Designing a minibinder for a Nonomuraea anti-anti-sigma factor

Our target is an anti-anti-sigma factor from Nonomuraea, or possibly one domain of it. Its sequence is: MGRASELDQRLDQRRRAAAGADASDRVLHTDGLLSVVFDGTPGRAVVRLAGELDTTNRGAVERALREAHRLDAALALDLERLSFVDVAGARALLGFVHETSAPVRHVPGRLRRLLEVLGLTF

The site combines loops and helices. The target's F84, V87, L114, V117 and L118 offer a hydrophobic surface, accompanied by acidic E52, D54 and D86 and basic R91, R110 and R113.

We start from a minibinder of 69 residues: DDDDEDREYFMRILERMKERYRRIARAANDDDDDDDDDDDDDDDIAEILRDLLEDIQEFQPLLRKWMRD

Predicted complex (target, then binder):
């Protein structure tokens, strides 16, 4: 039973309402580690990752990012709240960016340096 | 200072990948009812372990080199 994931969704919804969140936001994925939220504001679509991305949720994130791109092919990827990413997560983000040419916002310095260690770049 | 924070973060990445590999591999070797009828679980677990091992084998030497330089 996904009670912890369900609770996280409810808490996110309440925080969004309290902050006056845009009604166009859609949660494409959430688990106990990470959320993927699509903000479909016309002309300014953004998909936001928050939390920790590793091998255990990499596939779900890839699917969620693909769905976000289907919703608006001109979206940007926002990584401001990405607090942890391992090698598998970095590859998943890189693959998405390379396939879609999506602009990336707020790349954490640690992620950029991790990519440099791996010999990769966005 | 930024190098120290990066070093700690990269070590956390390596240790987390190793920890996940050990726990998943232990669960896969455990006799806790690895149902022979559920073929998809076995394929997913083996692929996760292969991916983790490959990531560790790639990253660990790169991190050691980065820390020396």
């Amino acid at each position: 039973m996904g009670r912890a994931s369900e609770l996280d969704q409810r808490l996110d919804q309440r925080r969004r309402a309290a902050a006056g969140a845009d009604a166009s936001d859609r949660v494409l994925h959430t688990d106990g580690l990470l959320s993927v939220v699509f903000d479909g504001t016309p002309g300014r679509a953004v998909v936001r990752l928050a939390g920790e991305l590793d091998t255990t949720n990499r596939g779900a994130v890839e699917r969620a990012l693909r769905e976000a791109h289907r919703l608006d092919a001109a979206l940007a990827l926002d990584l401001e709240r990405l607090s942890f990413v391992d090698v598998a997560g970095a590859r998943a983000l890189l693959g998405f960016v390379h396939e879609t040419s999506a602009p990336v916002r707020h790349v954490p310095g640690r992620l950029r340096r991790l990519l440099e260690v791996l010999g990769l770049t966005f | 200072d930024d190098d120290d924070e990066d070093r700690e973060y990269f070590m956390r990445i390596l240790e987390r990948m190793k920890e996940r590999y050990r726990r998943i591999a232990r669960a896969a070797n455990d006799d806790d009812d690895d149902d022979d009828d559920d073929d998809d679980d076995d394929d997913d677990i083996a692929e996760i372990l292969r991916d983790l091992l490959e990531d560790i084998q790639e990253f660990q030497p790169l991190l050691r080199k980065w820390m020396r330089d």

Two binder helices meet the target. The first reaches the loops and the helix around target L114, while the second lies against target V87, R91 and V117. All the structures here are computed, so every effect on binding is a prediction rather than a measurement. Each step edits the best design so far and is compared with it.

We begin with Y to A at position 9, F to Q at position 10 and E to A at position 54. Binder Y9 rests against target F84 and R110 and hydrogen-bonds to the V85 backbone. F10 touches target R113, L114 and V117, and binder E54 has no lasting contact. The combination is predicted to be very harmful, and the binder cannot be placed reliably. Removing neighboring aromatic rings together may cost too much packing.

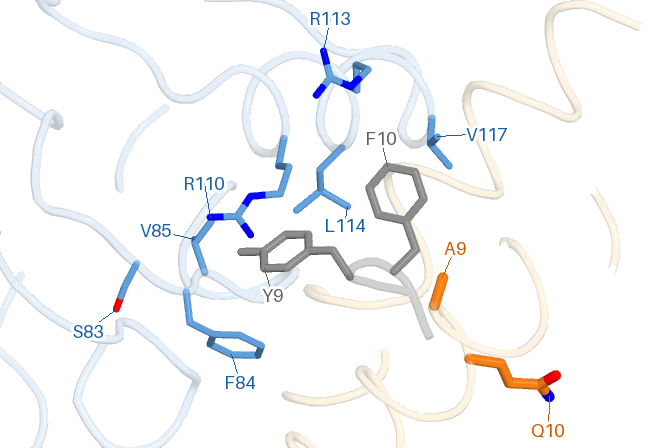
Y to A at position 9 and F to Q at position 10, overlaid on the earlier pose, with old side chains gray, new ones orange and target residues, including F84 and L114, blue. Only one of the repeated predictions is pictured each time, with dashes for its possible hydrogen bonds; the description keeps to bonds found in a majority of the models.

Next, Y to A at position 9 comes with I to L at position 48. The tyrosine lies on target F84 and R110, whereas I48 only grazes target T55. We expect a much weaker binder, and no clear binding position emerges. Since the leucine edit is conservative and peripheral, suspicion falls on the missing tyrosine.

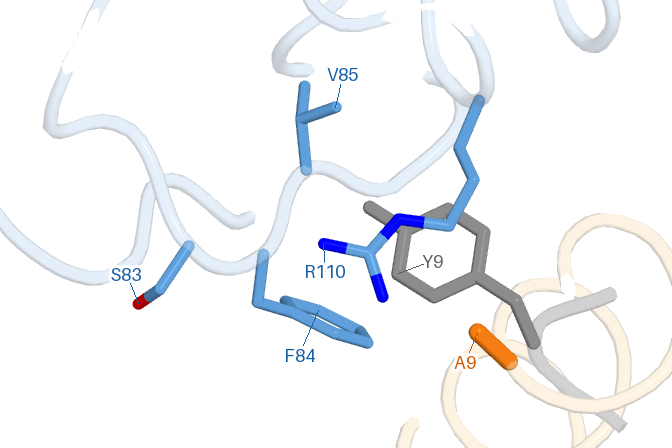
Y to A at position 9, overlaid on the earlier pose beside target F84, V85 and R110.

Now take R to D at position 12, A to E at position 27 and L to K at position 62. R12 forms a salt bridge with target E52 and touches F84, A27 has no steady partner, and L62 sits against target V117 and L118. This step is predicted to be very harmful. K62 keeps both neighbors and adds a hydrogen bond to the L118 backbone, but D12 scarcely reaches F84. Binder R16 also loses target D54, and binder L52 loses target T55. The likely trouble is an acid placed near the target's acidic loop.

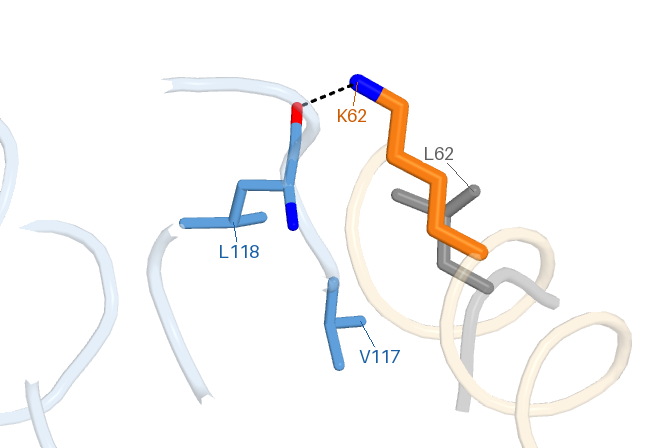
L to K at position 62, with target V117 and L118.

The following step makes D to E at position 6, Y to W at position 9 and M to V at position 17. D6 pairs with target R113, Y9 meets F84 and R110, and M17 lies on D86 and V87. The result is expected to be a far weaker binder, with no dependable placement. A bulkier ring or a shorter, branched valine could spoil the fit, but we cannot separate the effects.

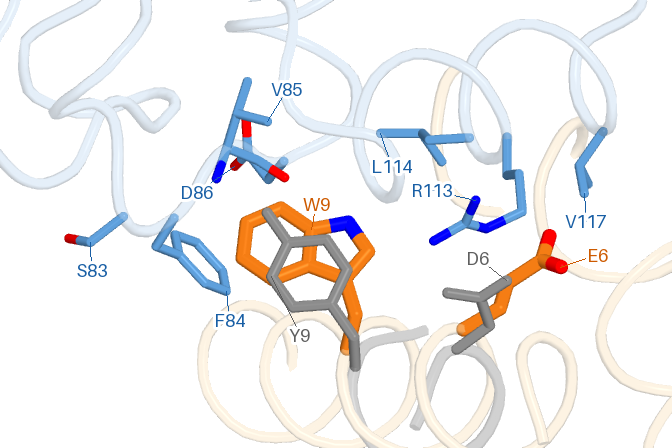
Y to W at position 9 and D to E at position 6, overlaid on the earlier pose near target F84 and R113.

Consider D to A at position 6, Y to F at position 9 and L to P at position 62. The old residues contact target R113, the F84 loop, and V117 and L118, respectively. Together these edits are predicted to be very harmful, leaving the binding position uncertain. They remove a charge and a hydroxyl and put proline into a helix, any of which might matter.

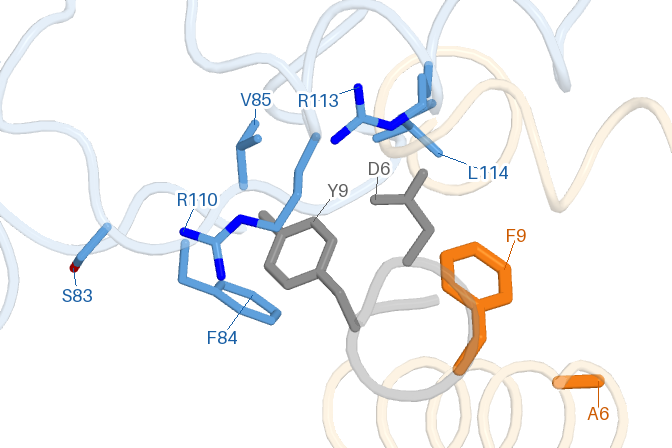
Y to F at position 9 and D to A at position 6, overlaid on the earlier pose near target V85 and R113.

Then come F to L at position 10 and R to K at position 16. F10 covers target R113, L114 and V117, while R16 bridges to E52 and D54 and touches F84. Here we expect a weaker binder. L10 keeps the same partners, but K16 loses D54. Elsewhere, binder L63 gains target V117 and binder L52 leaves T55. Lysine probably cannot span both acids as arginine's broad tip does, though the leucine may contribute too.

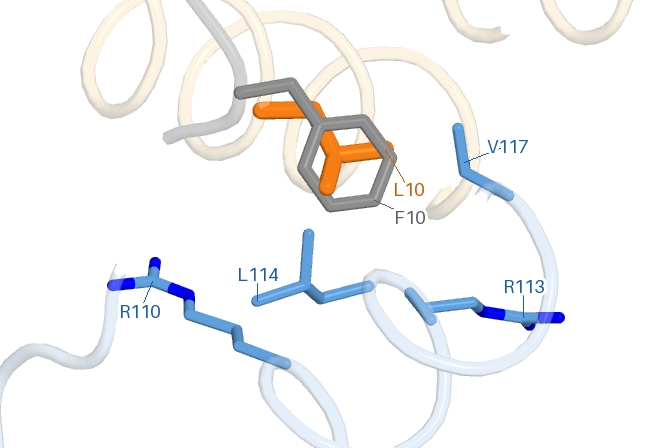
F to L at position 10, among target R113, L114 and V117.

On the second helix, we try D to G at position 55 and L to Y at position 62. D55 touches target V87 and pairs with R91, and L62 meets V117 and L118. The pair is predicted to be very harmful, and the new contacts are uncertain. Glycine removes the charge and may loosen the helix, while tyrosine may be too bulky.

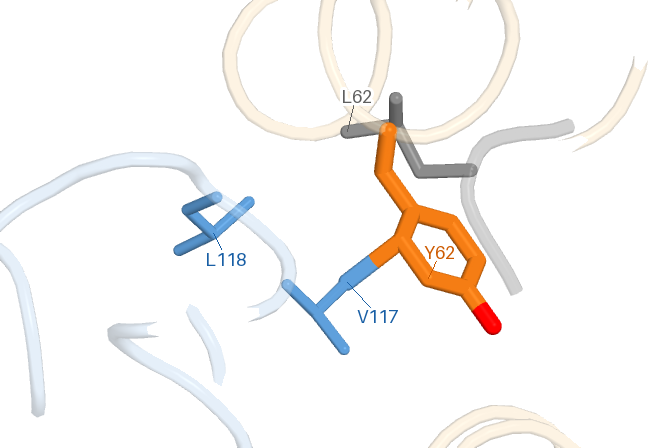
L to Y at position 62, beside target V117 and L118.

The same helix now receives D to E at position 55 and F to Y at position 59. D55 is a partner of target R91, and F59 nestles among V87, L114 and V117. A much weaker binder is expected, without a trustworthy placement. A hydroxyl may be unwelcome in that hydrophobic patch, or the longer acid may fit poorly.

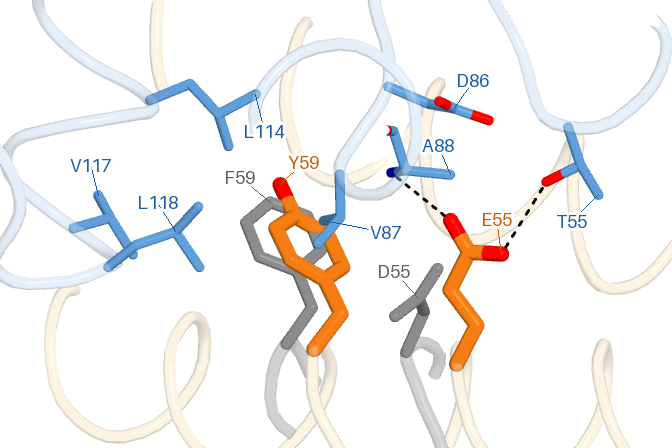
F to Y at position 59 and D to E at position 55, with target V87, L114 and V117.

Our next edits are Y to F at position 9, F to Q at position 10 and E to R at position 58. Y9 bonds to the target's V85 backbone, F10 lies against the L114 helix, and E58 pairs with target R91. They are predicted to be very harmful, and the complex is poorly defined. Plausible causes include the lost tyrosine hydroxyl and repulsion between the new arginine and R91.

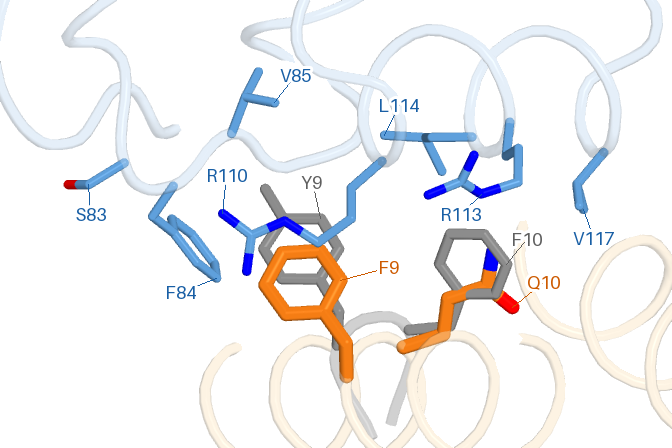
Y to F at position 9 and F to Q at position 10, overlaid on the earlier pose near target F84, V85 and L114.

Now we combine D to Q at position 6, E to T at position 58 and F to W at position 59. The acids pair with target R113 and R91, respectively, and F59 contacts V87, L114 and V117. This variant is expected to be a much weaker binder. Q6 touches R110 and R113 and hydrogen-bonds to the R110 backbone, but both salt bridges disappear. W59 meets V87 and L118, and binder L62 loses V117. Lost charge pairing and rearranged packing probably both count.

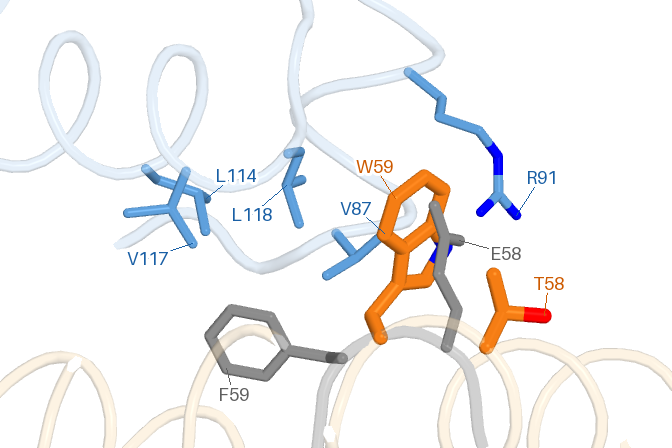
F to W at position 59 and E to T at position 58, with target V87, R91 and L118.

Next are R to Q at position 23, in the first helix, and D to R at position 37, in the binder's loop. Neither old residue has a steady target contact. The step is predicted to be helpful, and both edits are carried forward. The new residues also lack steady partners, and binder D51 loses a salt bridge to target R58, so the contacts do not explain the gain.

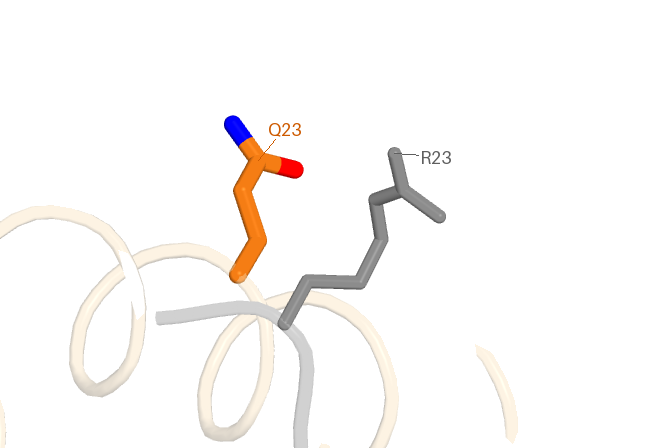
R to Q at position 23, with no target residue near enough to show.

On that background we make R to D at position 12 and D to E at position 44. R12 contacts target E52 and F84, while D44, in the second helix, has no regular partner. We expect a far weaker binder. D12 only brushes F84, binder Y9 loses F84 and its bond to V85, and binder R16 loses D54. Repulsion between D12 and target E52 may unsettle this whole stretch.

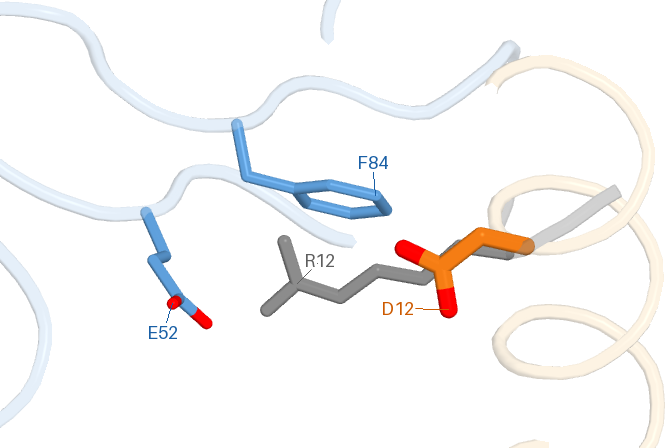
R to D at position 12, beside target E52 and F84.

Another step joins Y to A at position 9 with R to D at position 12. Both old residues lean on target F84, with polar links to V85 and E52, respectively. This is predicted to be very harmful, and no reliable arrangement appears. It probably combines lost packing with charge repulsion.

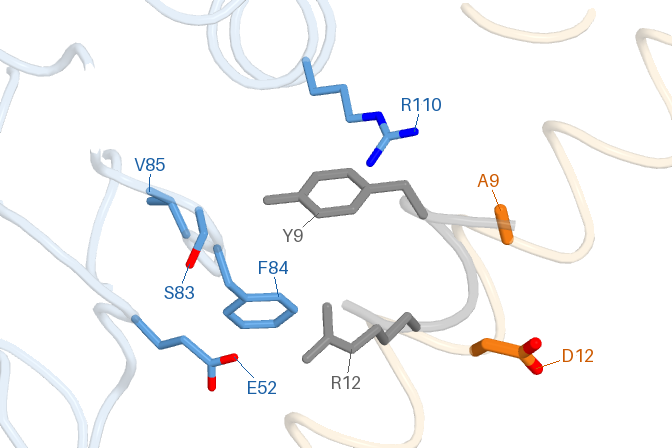
Y to A at position 9 and R to D at position 12, overlaid on the earlier pose near target E52 and F84.

We turn to F to Q at position 10, I to T at position 13 and I to L at position 48. F10 touches target R113, L114 and V117, I13 sits among F84, D86 and L114, and I48 skims T55. The expectation is a much weaker binder, whose position is unresolved. Smaller, polar threonine may serve poorly between the target's hydrophobic side chains, although this step does not isolate it.

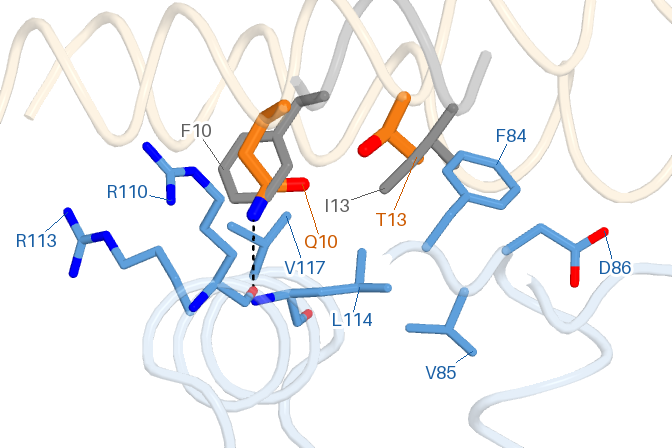
I to T at position 13 and F to Q at position 10, with target F84, D86 and L114.

Now R to D at position 12 accompanies I to T at position 13. Both original residues touch target F84, with R12 also reaching E52 and I13 reaching D86 and L114. The edits are predicted to be very harmful. There is no dependable model of the new contacts, but charge repulsion and thinner hydrophobic packing are reasonable suspects.

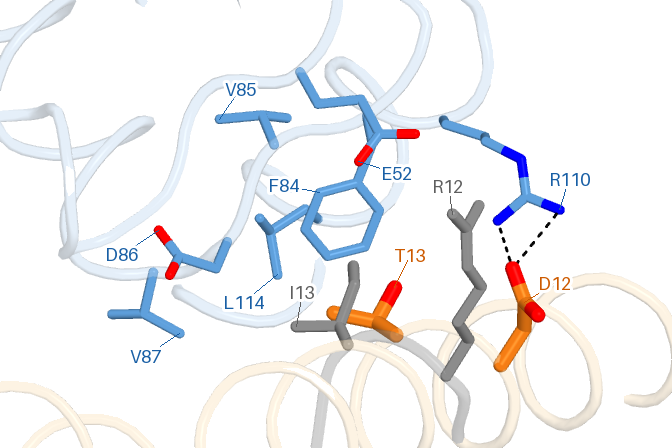
I to T at position 13 and R to D at position 12, with target E52, F84 and L114.

Then we take F to Q at position 10, D to E at position 44 and L to K at position 62. F10 lies on target R113, L114 and V117, D44 has no steady contact, and L62 touches V117 and L118. This design is expected to be a stronger binder and becomes the best design so far. Q10 hydrogen-bonds to the target's R110 backbone while still touching R113 and L114, K62 bonds to the L118 backbone, and E44 stays unengaged. Binder L63 gains V117 and W66 gains R113. Binder Y9 shifts its backbone bond from V85 to S83, and R12 lets go of E52 and F84.

The new hydrogen bonds and packing plausibly outweigh those losses, though no single edit can take the credit. Each appeared earlier in a combination predicted to be harmful, which suggests that their companions or background were the problem.

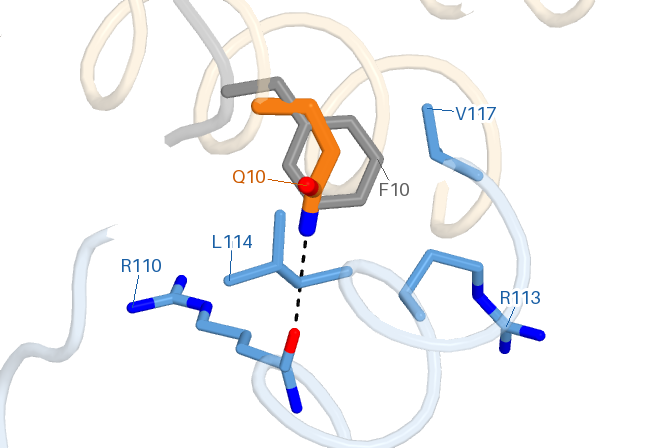
F to Q at position 10, with target R110, R113, L114 and V117.

From there we try Y to W at position 9, I to V at position 13 and M to N at position 17. Y9 contacts target S83, F84 and R110, I13 meets F84, D86 and L114, and M17 covers D86 and V87. The set is predicted to be very harmful, with no convincing placement. Enlarging the ring while trimming nearby hydrophobic side chains may disrupt the first helix's fit.

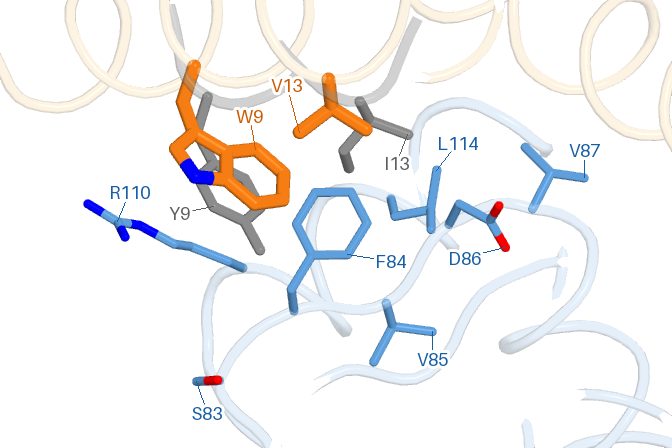
Y to W at position 9 and I to V at position 13, overlaid on the earlier pose near target F84, D86 and L114.

The overall best design therefore carries Q10, Q23, R37, E44 and K62. It has a confidently modeled interface and is expected to be a much stronger binder than the start. Its sequence is: DDDDEDREYQMRILERMKERYRQIARAANDDDDDDDRDDDDDDEIAEILRDLLEDIQEFQPKLRKWMRD

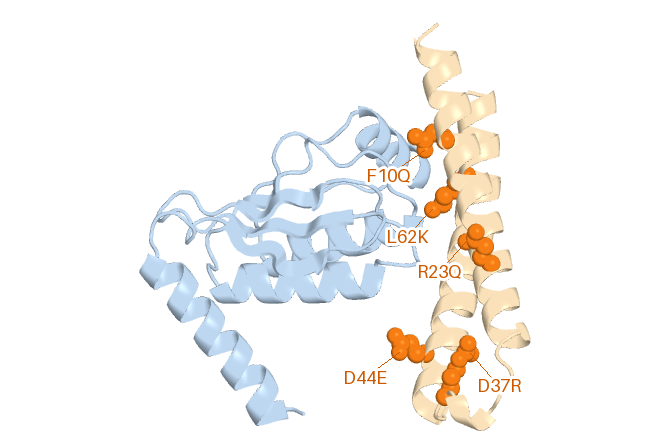
The whole final complex, with the target pale blue, the binder pale orange and side chains that differ from the start as orange spheres.

So what does this target want? On the binder's first helix, the predictions favor Y9 and hydrophobic I13 and M17 along the target's F84 to V87 stretch, R16 and R20 facing its acidic loop, and D6 facing R113. On the second, they favor F59 in the patch formed by target V87, L114 and V117, hydrophobic L63 and W66 against V117, and acids at positions 55 and 58 beside target R91. Positions 10 and 62 can be polar, with glutamine and lysine together reaching the target's backbone.

The predictions argue against an acid at position 12, even though the salt bridge there is dispensable. They also disfavor combinations that replace Y9, shrink I13 or M17, enlarge F59, remove the acids facing R91, or put glycine or proline into the second helix. Because the edits always came in groups, each of these preferences remains an inference.